Engineer: How does a small helical binder cover a surface where hydrophobic patches lie among charged side chains? The target is a CBS domain-containing protein from Pseudomonadota, and the binder has 67 residues.

Target sequence: MKVSDILRVKGNTLYTISPEDPLAVALDLMSEKDIGSLVVMEQGKLVGMLTFREVIQQVVKNKGSVGDTRVRAAMDSAPHTCAMDTELDEVRRLMLERHARYTPVMEKHMLMGVISFYDVAKAVVEAQDFENKLLKAYIRDWPEDSPDSRFV

Starting binder: SKKKEIEEFIIENFEDFMDGIELARKAGNKDVLKLIFKELRIFIKNIEDNPELAKDFQKKMDAAEAQ

Computed backbone of the complex, before any changes:
């Protein structure tokens, strides 16, 4: 399963923000649109990623407020990205390794969309649930005195 | 397994939400608290395919929100 398979079903709706916008504007947008991530765009280029993680880090830094912080100062300026043809297992491993909930999808420096960890987790669960249903049907027919014959 | 790795990551992210709530509460920022709880509700909704984790997290979130 590839990233493009997820984007085809999910769609490409994206919310973006300028690095020069106040962080408070980013918070309002995230709240209004019920979203957990914003892609930071400058002159048509991805320059960063802003999630609630970056917001919390600023709240800690500013002792309970976002102050006059601009998005540029809070954003992840070097987010890990993936391509349309990236395997979903690779995205899963990347997200686990980097503790990332969102990954921008890039094709030749163009933003194509965002994959969330929820998109990845749902696909993995659905694939394993199908496999488990097949395995459980196999075990139901297994002789009782051969419990280990089904081990892979 | 892949499913177990996903569940462990989900638990780690939930703990990050709970840490963020504690810090925002100590700082007295009610607007950031509301944002974190809103994001946490979305997070729990997105893991309803794992009903045991979703139920456990909902209970813990409700307890934290009551503080």
């Amino acid at each position: 399963m590839k990233v493009s398979d997820i984007l085809r079903v999910k769609g490409n709706t994206l919310y973006t923000i300028s690095p020069e916008d106040p962080l408070a504007v980013a918070l309002d947008l995230m709240s209004e649109k019920d979203i957990g991530s914003l892609v930071v765009m400058e002159q048509g280029k991805l320059v960063g990623m802003l999630t609630f993680r970056e917001v919390i880090q600023q709240v800690v830094k500013n002792k309970g407020s976002v102050g006059d912080t601009r998005v540029r100062a809070a954003m992840d300026s070097a987010p890990h990205t993936c391509a349309m043809d990236t395997e979903l297992d690779e995205v899963r491993r990347l997200m686990l390794e980097r503790h990332a909930r969102y990954t921008p999808v890039m094709e030749k420096h163009m933003l194509m969309g965002v994959i969330s960890f929820y998109d990845v987790a749902k696909a993995v669960v659905e694939a394993q649930d199908f496999e488990n249903k097949l395995l459980k049907a196999y075990i139901r027919d297994w002789p009782e005195d051969s419990p280990d014959s089904r081990f892979v | 397994s892949k499913k177990k790795e996903i569940e462990e990551f989900i638990i780690e992210n939930f703990e990050d939400f709970m840490d963020g709530i504690e810090l925002a509460r100590k700082a007295g920022n009610k607007d950031v608290l509301k944002l974190i709880f809103k994001e946490l509700r979305i997070f729990i909704k997105n893991i309803e395919d794992n009903p045991e984790l979703a139920k456990d997290f909902q209970k813990k979130m409700d307890a934290a929100e009551a503080q």

Analyst: It has to shield nonpolar surface from water without burying charges that lack a partner. All structures and outcomes here are predictions rather than measurements, and real binding may differ.

Engineer: Take each variant against the running best, initially the starting binder. What does E5Q/V32Y/K38R do?

Analyst: It is inferior by the score. In the starting binder, Glu5 in helix 1 forms a salt bridge with target Arg92. In helix 2, Val32 touches target Val59, while Lys38 pairs with target Asp34 and hydrogen-bonds to Ser31. The variant cannot be placed reliably, and no single swap can be blamed.

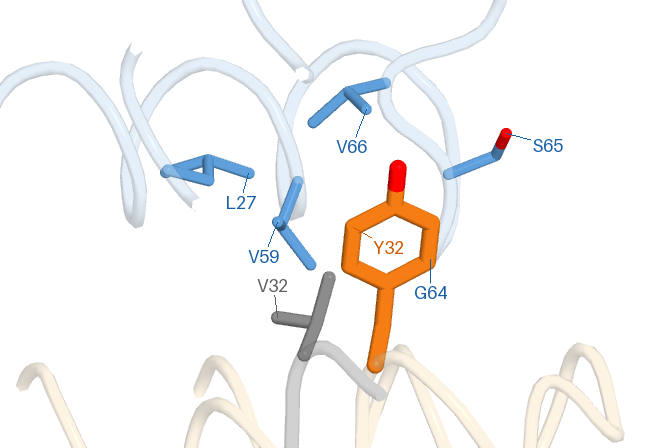
V32Y, with the old side chain gray, the new one orange, and target residues including Leu27 and Val59 blue. In every panel, a dashed line is a polar contact in that particular model; the discussion ignores those that don't recur across predictions.

Engineer: And E5I alone?

Analyst: That is a predicted loss. Isoleucine might keep the glutamate's packing against target Leu96, but cannot pair with Arg92. The missing charge is a plausible cause, though the new binding geometry is uncertain.

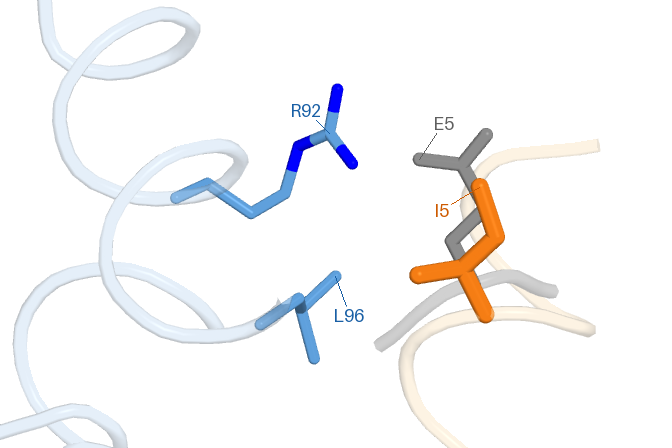
E5I beside target Arg92 and Leu96.

Engineer: What about E12Q, further along helix 1?

Analyst: It is predicted to be tolerated, with no gain, so it is not kept. Glutamate only grazes target His99, and the neutral glutamine rests against it, apparently to little effect.

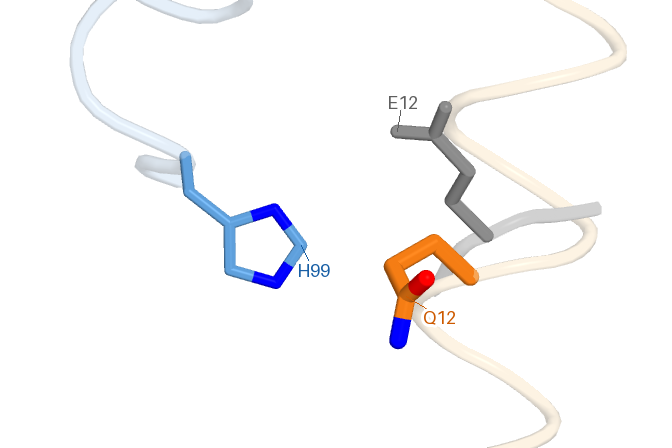
E12Q beside target His99.

Engineer: How does S1Y, at the binder's N-terminus, fare?

Analyst: The swap is predicted to be damaging. Serine has no consistent target contact, and the bulkier tyrosine variant has no trustworthy placement, so the contacts leave this unexplained.

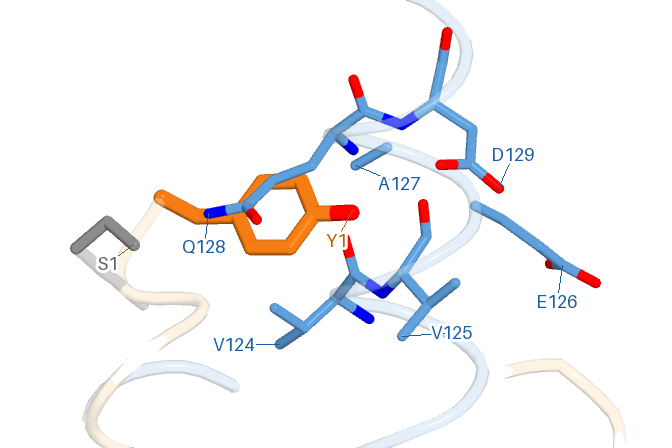
S1Y laid onto the earlier design's pose, with target Val124 through Asp129.

Engineer: What happens with D16E in helix 1?

Analyst: It is superior by the score and becomes the running best. Aspartate forms a salt bridge with target Arg101, whereas glutamate reaches both Arg101 and Arg53. The extra methylene probably brings the same charge within range of more of this basic patch.

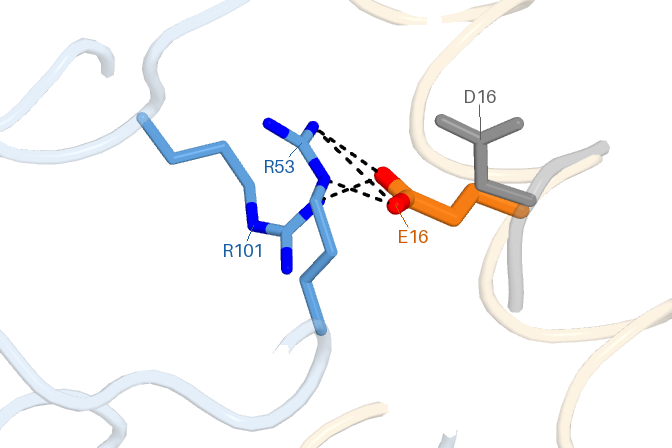
D16E with target Arg53 and Arg101.

Engineer: And N46A in helix 2?

Analyst: A predicted loss follows. Asparagine lies against target Tyr118, and alanine may be too short to cover that ring. This is an inference, since the variant's position on the target is unresolved.

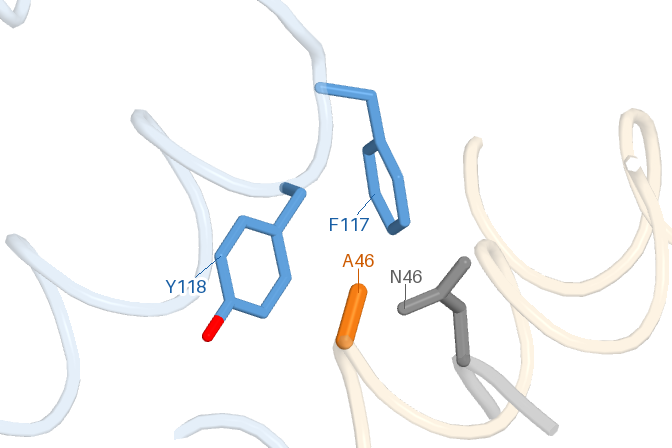
N46A near target Phe117 and Tyr118.

Engineer: What does F9D do in helix 1?

Analyst: It is predicted to be damaging. Phenylalanine nestles among target Met95, Leu96, His99 and Phe117. No dependable complex emerges with aspartate, which would likely leave that largely nonpolar pocket underfilled and be costly to strip of water.

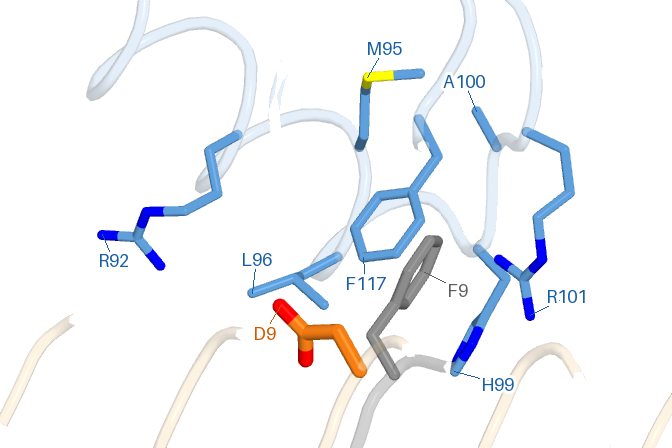
F9D among target residues including Met95, Leu96, His99 and Phe117.

Engineer: Back at binder position 5, how about E5K?

Analyst: The predicted loss is large. The variant has no reliable docked arrangement, but lysine would put a positive charge where glutamate pairs with target Arg92. Repulsion on top of a lost salt bridge would explain why it suffers more than the variants with a neutral residue here.

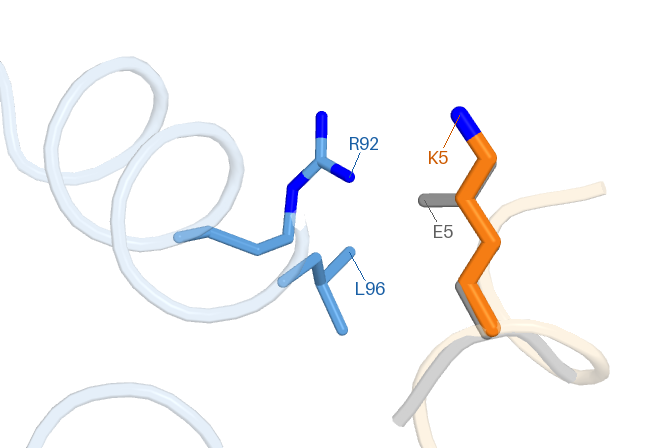
E5K laid onto the earlier design's pose, beside target Arg92 and Leu96.

Engineer: And E39Q in helix 2?

Analyst: It is about level by the score, so Glu39 stays. Both side chains touch target Phe52, but glutamine drops a hydrogen bond to Tyr102. Elsewhere, binder Ile36 shifts from target Ile56 to Phe52, while binder Phe9 and Ile47 pick up target Arg101 and Tyr118, respectively. These changes may offset each other.

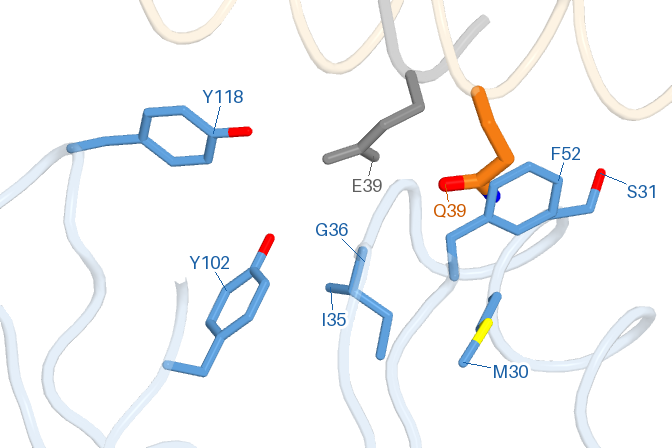
E39Q with target residues including Phe52 and Tyr102.

Engineer: What about K3Q/I10K/F43W, spanning both helices?

Analyst: Together they are inferior by the score. Binder residue 3 still only brushes the target. Lys10 keeps isoleucine's contact with target Phe117 but brings a charge to that nonpolar ring. Trp43 also meets Phe117, giving up phenylalanine's contact with target Tyr118. Either could hurt, but their effects are not separated.

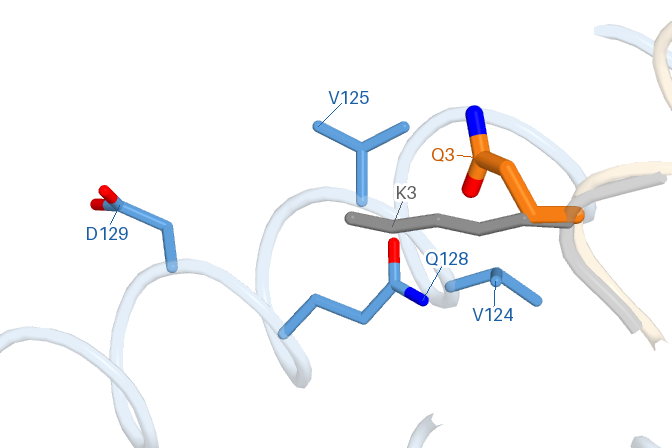
K3Q near target Val124, Val125, Gln128 and Asp129.

Engineer: How does D49F fare, in the loop after helix 2?

Analyst: It brings a predicted gain and is carried forward. Aspartate hardly reaches target Val125, while phenylalanine lies across Ala121, Lys122 and Val125. Those nonpolar side chains and the lysine's hydrocarbon stem probably suit a ring better than a carboxylate.

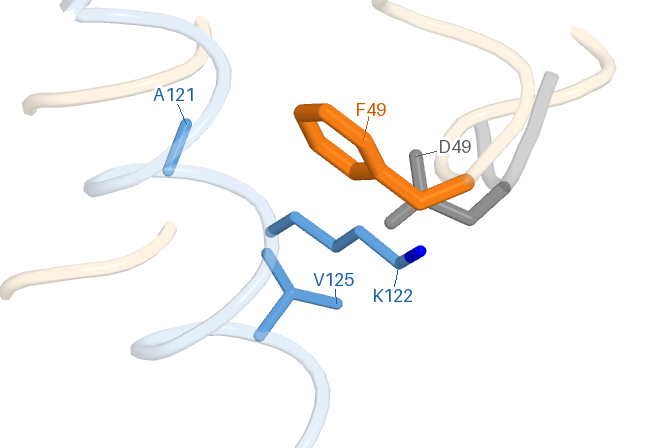
D49F with target Ala121, Lys122 and Val125.

Engineer: And L23V in helix 1?

Analyst: Valine is superior by the score and joins the running best. It keeps leucine's contact with target Val60 and adds Lys63. Binder Phe17 gains target Ile56, while some packing on target Gly64 and Ser31 is lost. The helix may settle differently, but no one contact clearly accounts for the gain.

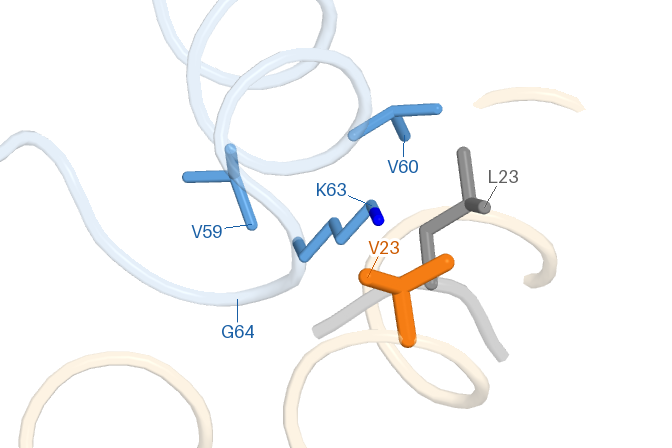
L23V near target Val59, Val60, Lys63 and Gly64.

Engineer: What does L35G do in helix 2?

Analyst: It is predicted to be neutral and is not kept. Leucine rests on target Leu27, whereas glycine merely skims Phe52. That suggests the leucine's packing contributes little.

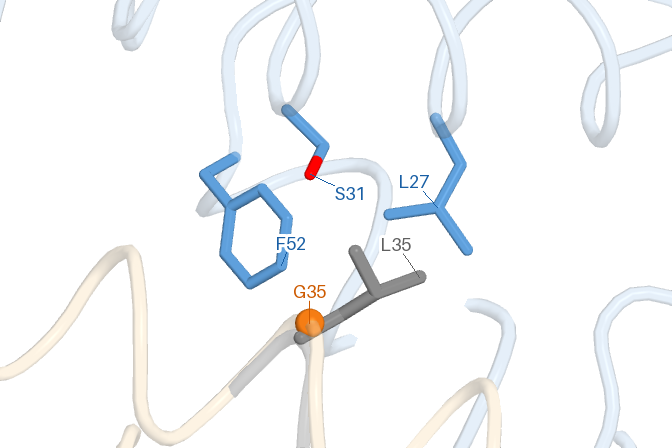
L35G with target Leu27, Ser31 and Phe52.

Engineer: What about F49M in the loop?

Analyst: Methionine is inferior by the score, so Phe49 stays. It touches the same target residues, Ala121, Lys122 and Val125. A rigid, flat ring may cover them better than a flexible chain, though contacts also shift elsewhere, including the loss of binder Phe17 against target Ile56.

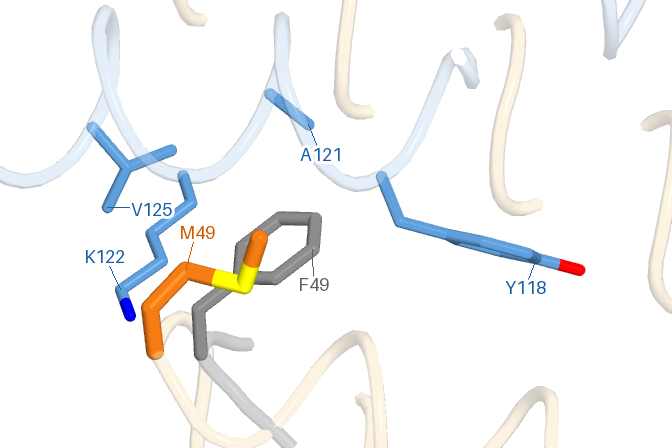
F49M with target Tyr118, Ala121, Lys122 and Val125.

Engineer: And L35K in helix 2?

Analyst: This swap is predicted to be advantageous and is kept. Lysine preserves the contact with target Leu27, adds Ser31 and forms a salt bridge with Asp28. Since glycine makes little difference here, the new charge pair is the likely benefit. It seems to outweigh binder Asp31 approaching that same aspartate and binder Lys38 losing a hydrogen bond to target Ser31.

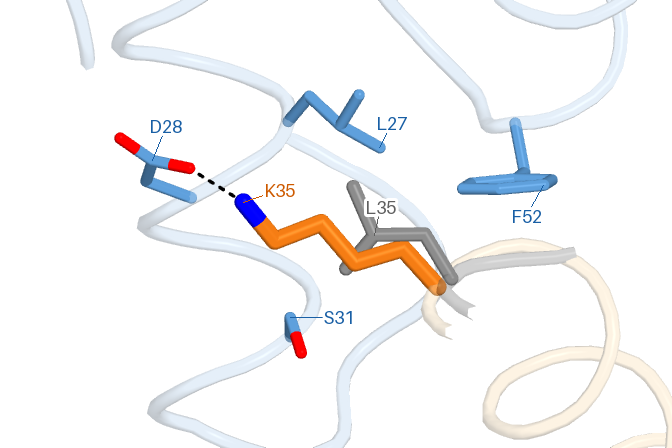
L35K with target Leu27, Asp28, Ser31 and Phe52.

Engineer: How does I42L, in the same helix, compare?

Analyst: It is essentially even by the score, and Ile42 remains. Both isomers lie against target Asp34, and leucine also reaches Ile35. With size and hydrophobicity unchanged, the extra contact appears to add little.

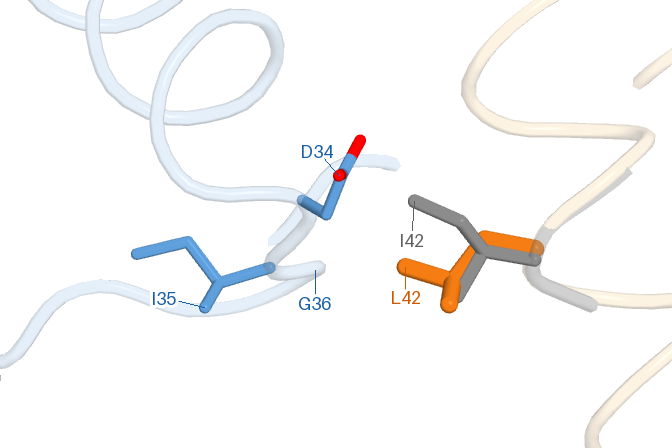
I42L beside target Asp34, Ile35 and Gly36.

Engineer: What about I10L/D19N/N50L, in helix 1 and the loop after helix 2?

Analyst: The combination is a predicted gain and becomes the running best. Leu10 settles against target Phe117, which Ile10 by now only grazes. Binder residue 19 stays marginal to target Val60, and Leu50 covers target Val125 where asparagine has no steady partner. Binder Phe9 and Phe43 gain contact with target Arg101, as Glu16 loses its salt bridge to it. Added nonpolar packing may be responsible, but no swap earns the credit alone.

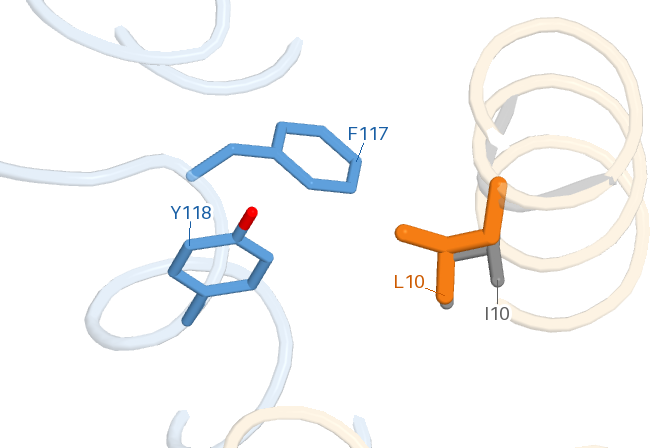
I10L near target Phe117 and Tyr118.

Engineer: And V23H in helix 1?

Analyst: Histidine is predicted to be tolerated without benefit, so Val23 stays. It keeps target Val60 and loses Lys63, while binder Ala27 gains target Gly64. The Lys63 contact therefore looks dispensable.

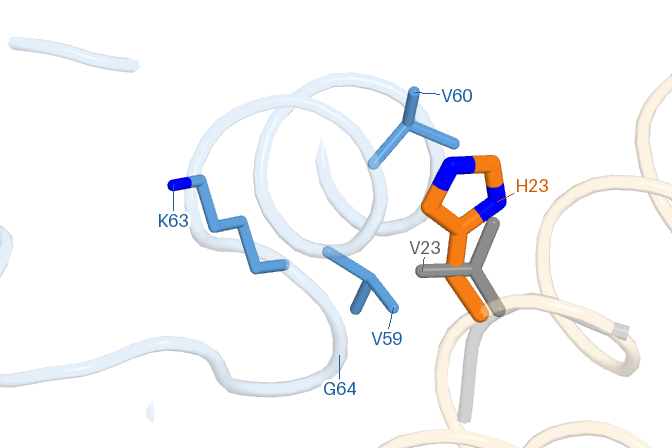
V23H near target Val59, Val60, Lys63 and Gly64.

Engineer: Which design is best overall?

Analyst: The one carrying I10L/D16E/D19N/L23V/L35K/D49F/N50L. It is far superior to the start by the score, and its interface is predicted with confidence.

Its sequence: SKKKEIEEFLIENFEEFMNGIEVARKAGNKDVLKKIFKELRIFIKNIEFLPELAKDFQKKMDAAEAQ

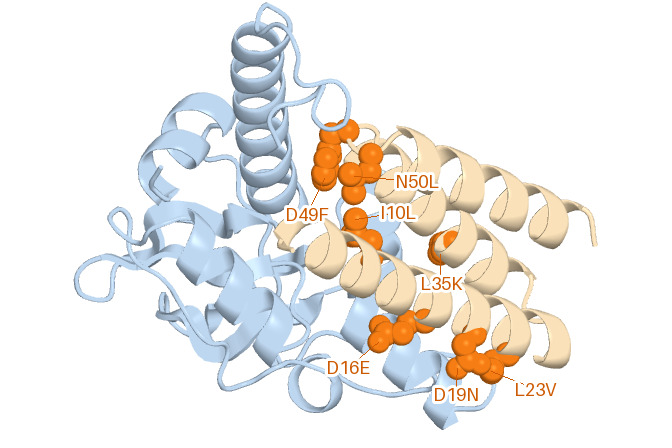
The whole final complex, with the target pale blue, the binder pale orange and side chains that differ from the start as orange spheres.

Engineer: What does this target want from a binder?

Analyst: The predictions favor hydrophobic side chains at binder positions 6, 9 and 10 around target Phe117, with a ring at 9. They favor phenylalanine over methionine or aspartate at 49, with Leu50 beside it on target Val125. Binder Phe43, Asn46 and Ile47 cover target Tyr118, while binder Phe17 and Ile36 meet target Phe52, though among these only Asn46 is varied alone. At 23, valine or histidine is preferred to leucine.

Around that packing, they favor complementary charges: binder Glu5 with target Arg92, Glu16 with target Arg53, and Lys35 with target Asp28. The modelled interface also pairs binder Lys2 and Lys38 with target Asp89 and Asp34, respectively.

They disfavor aspartate at binder position 9, alanine at 46, tyrosine at 1 and, above all, a positive charge at 5.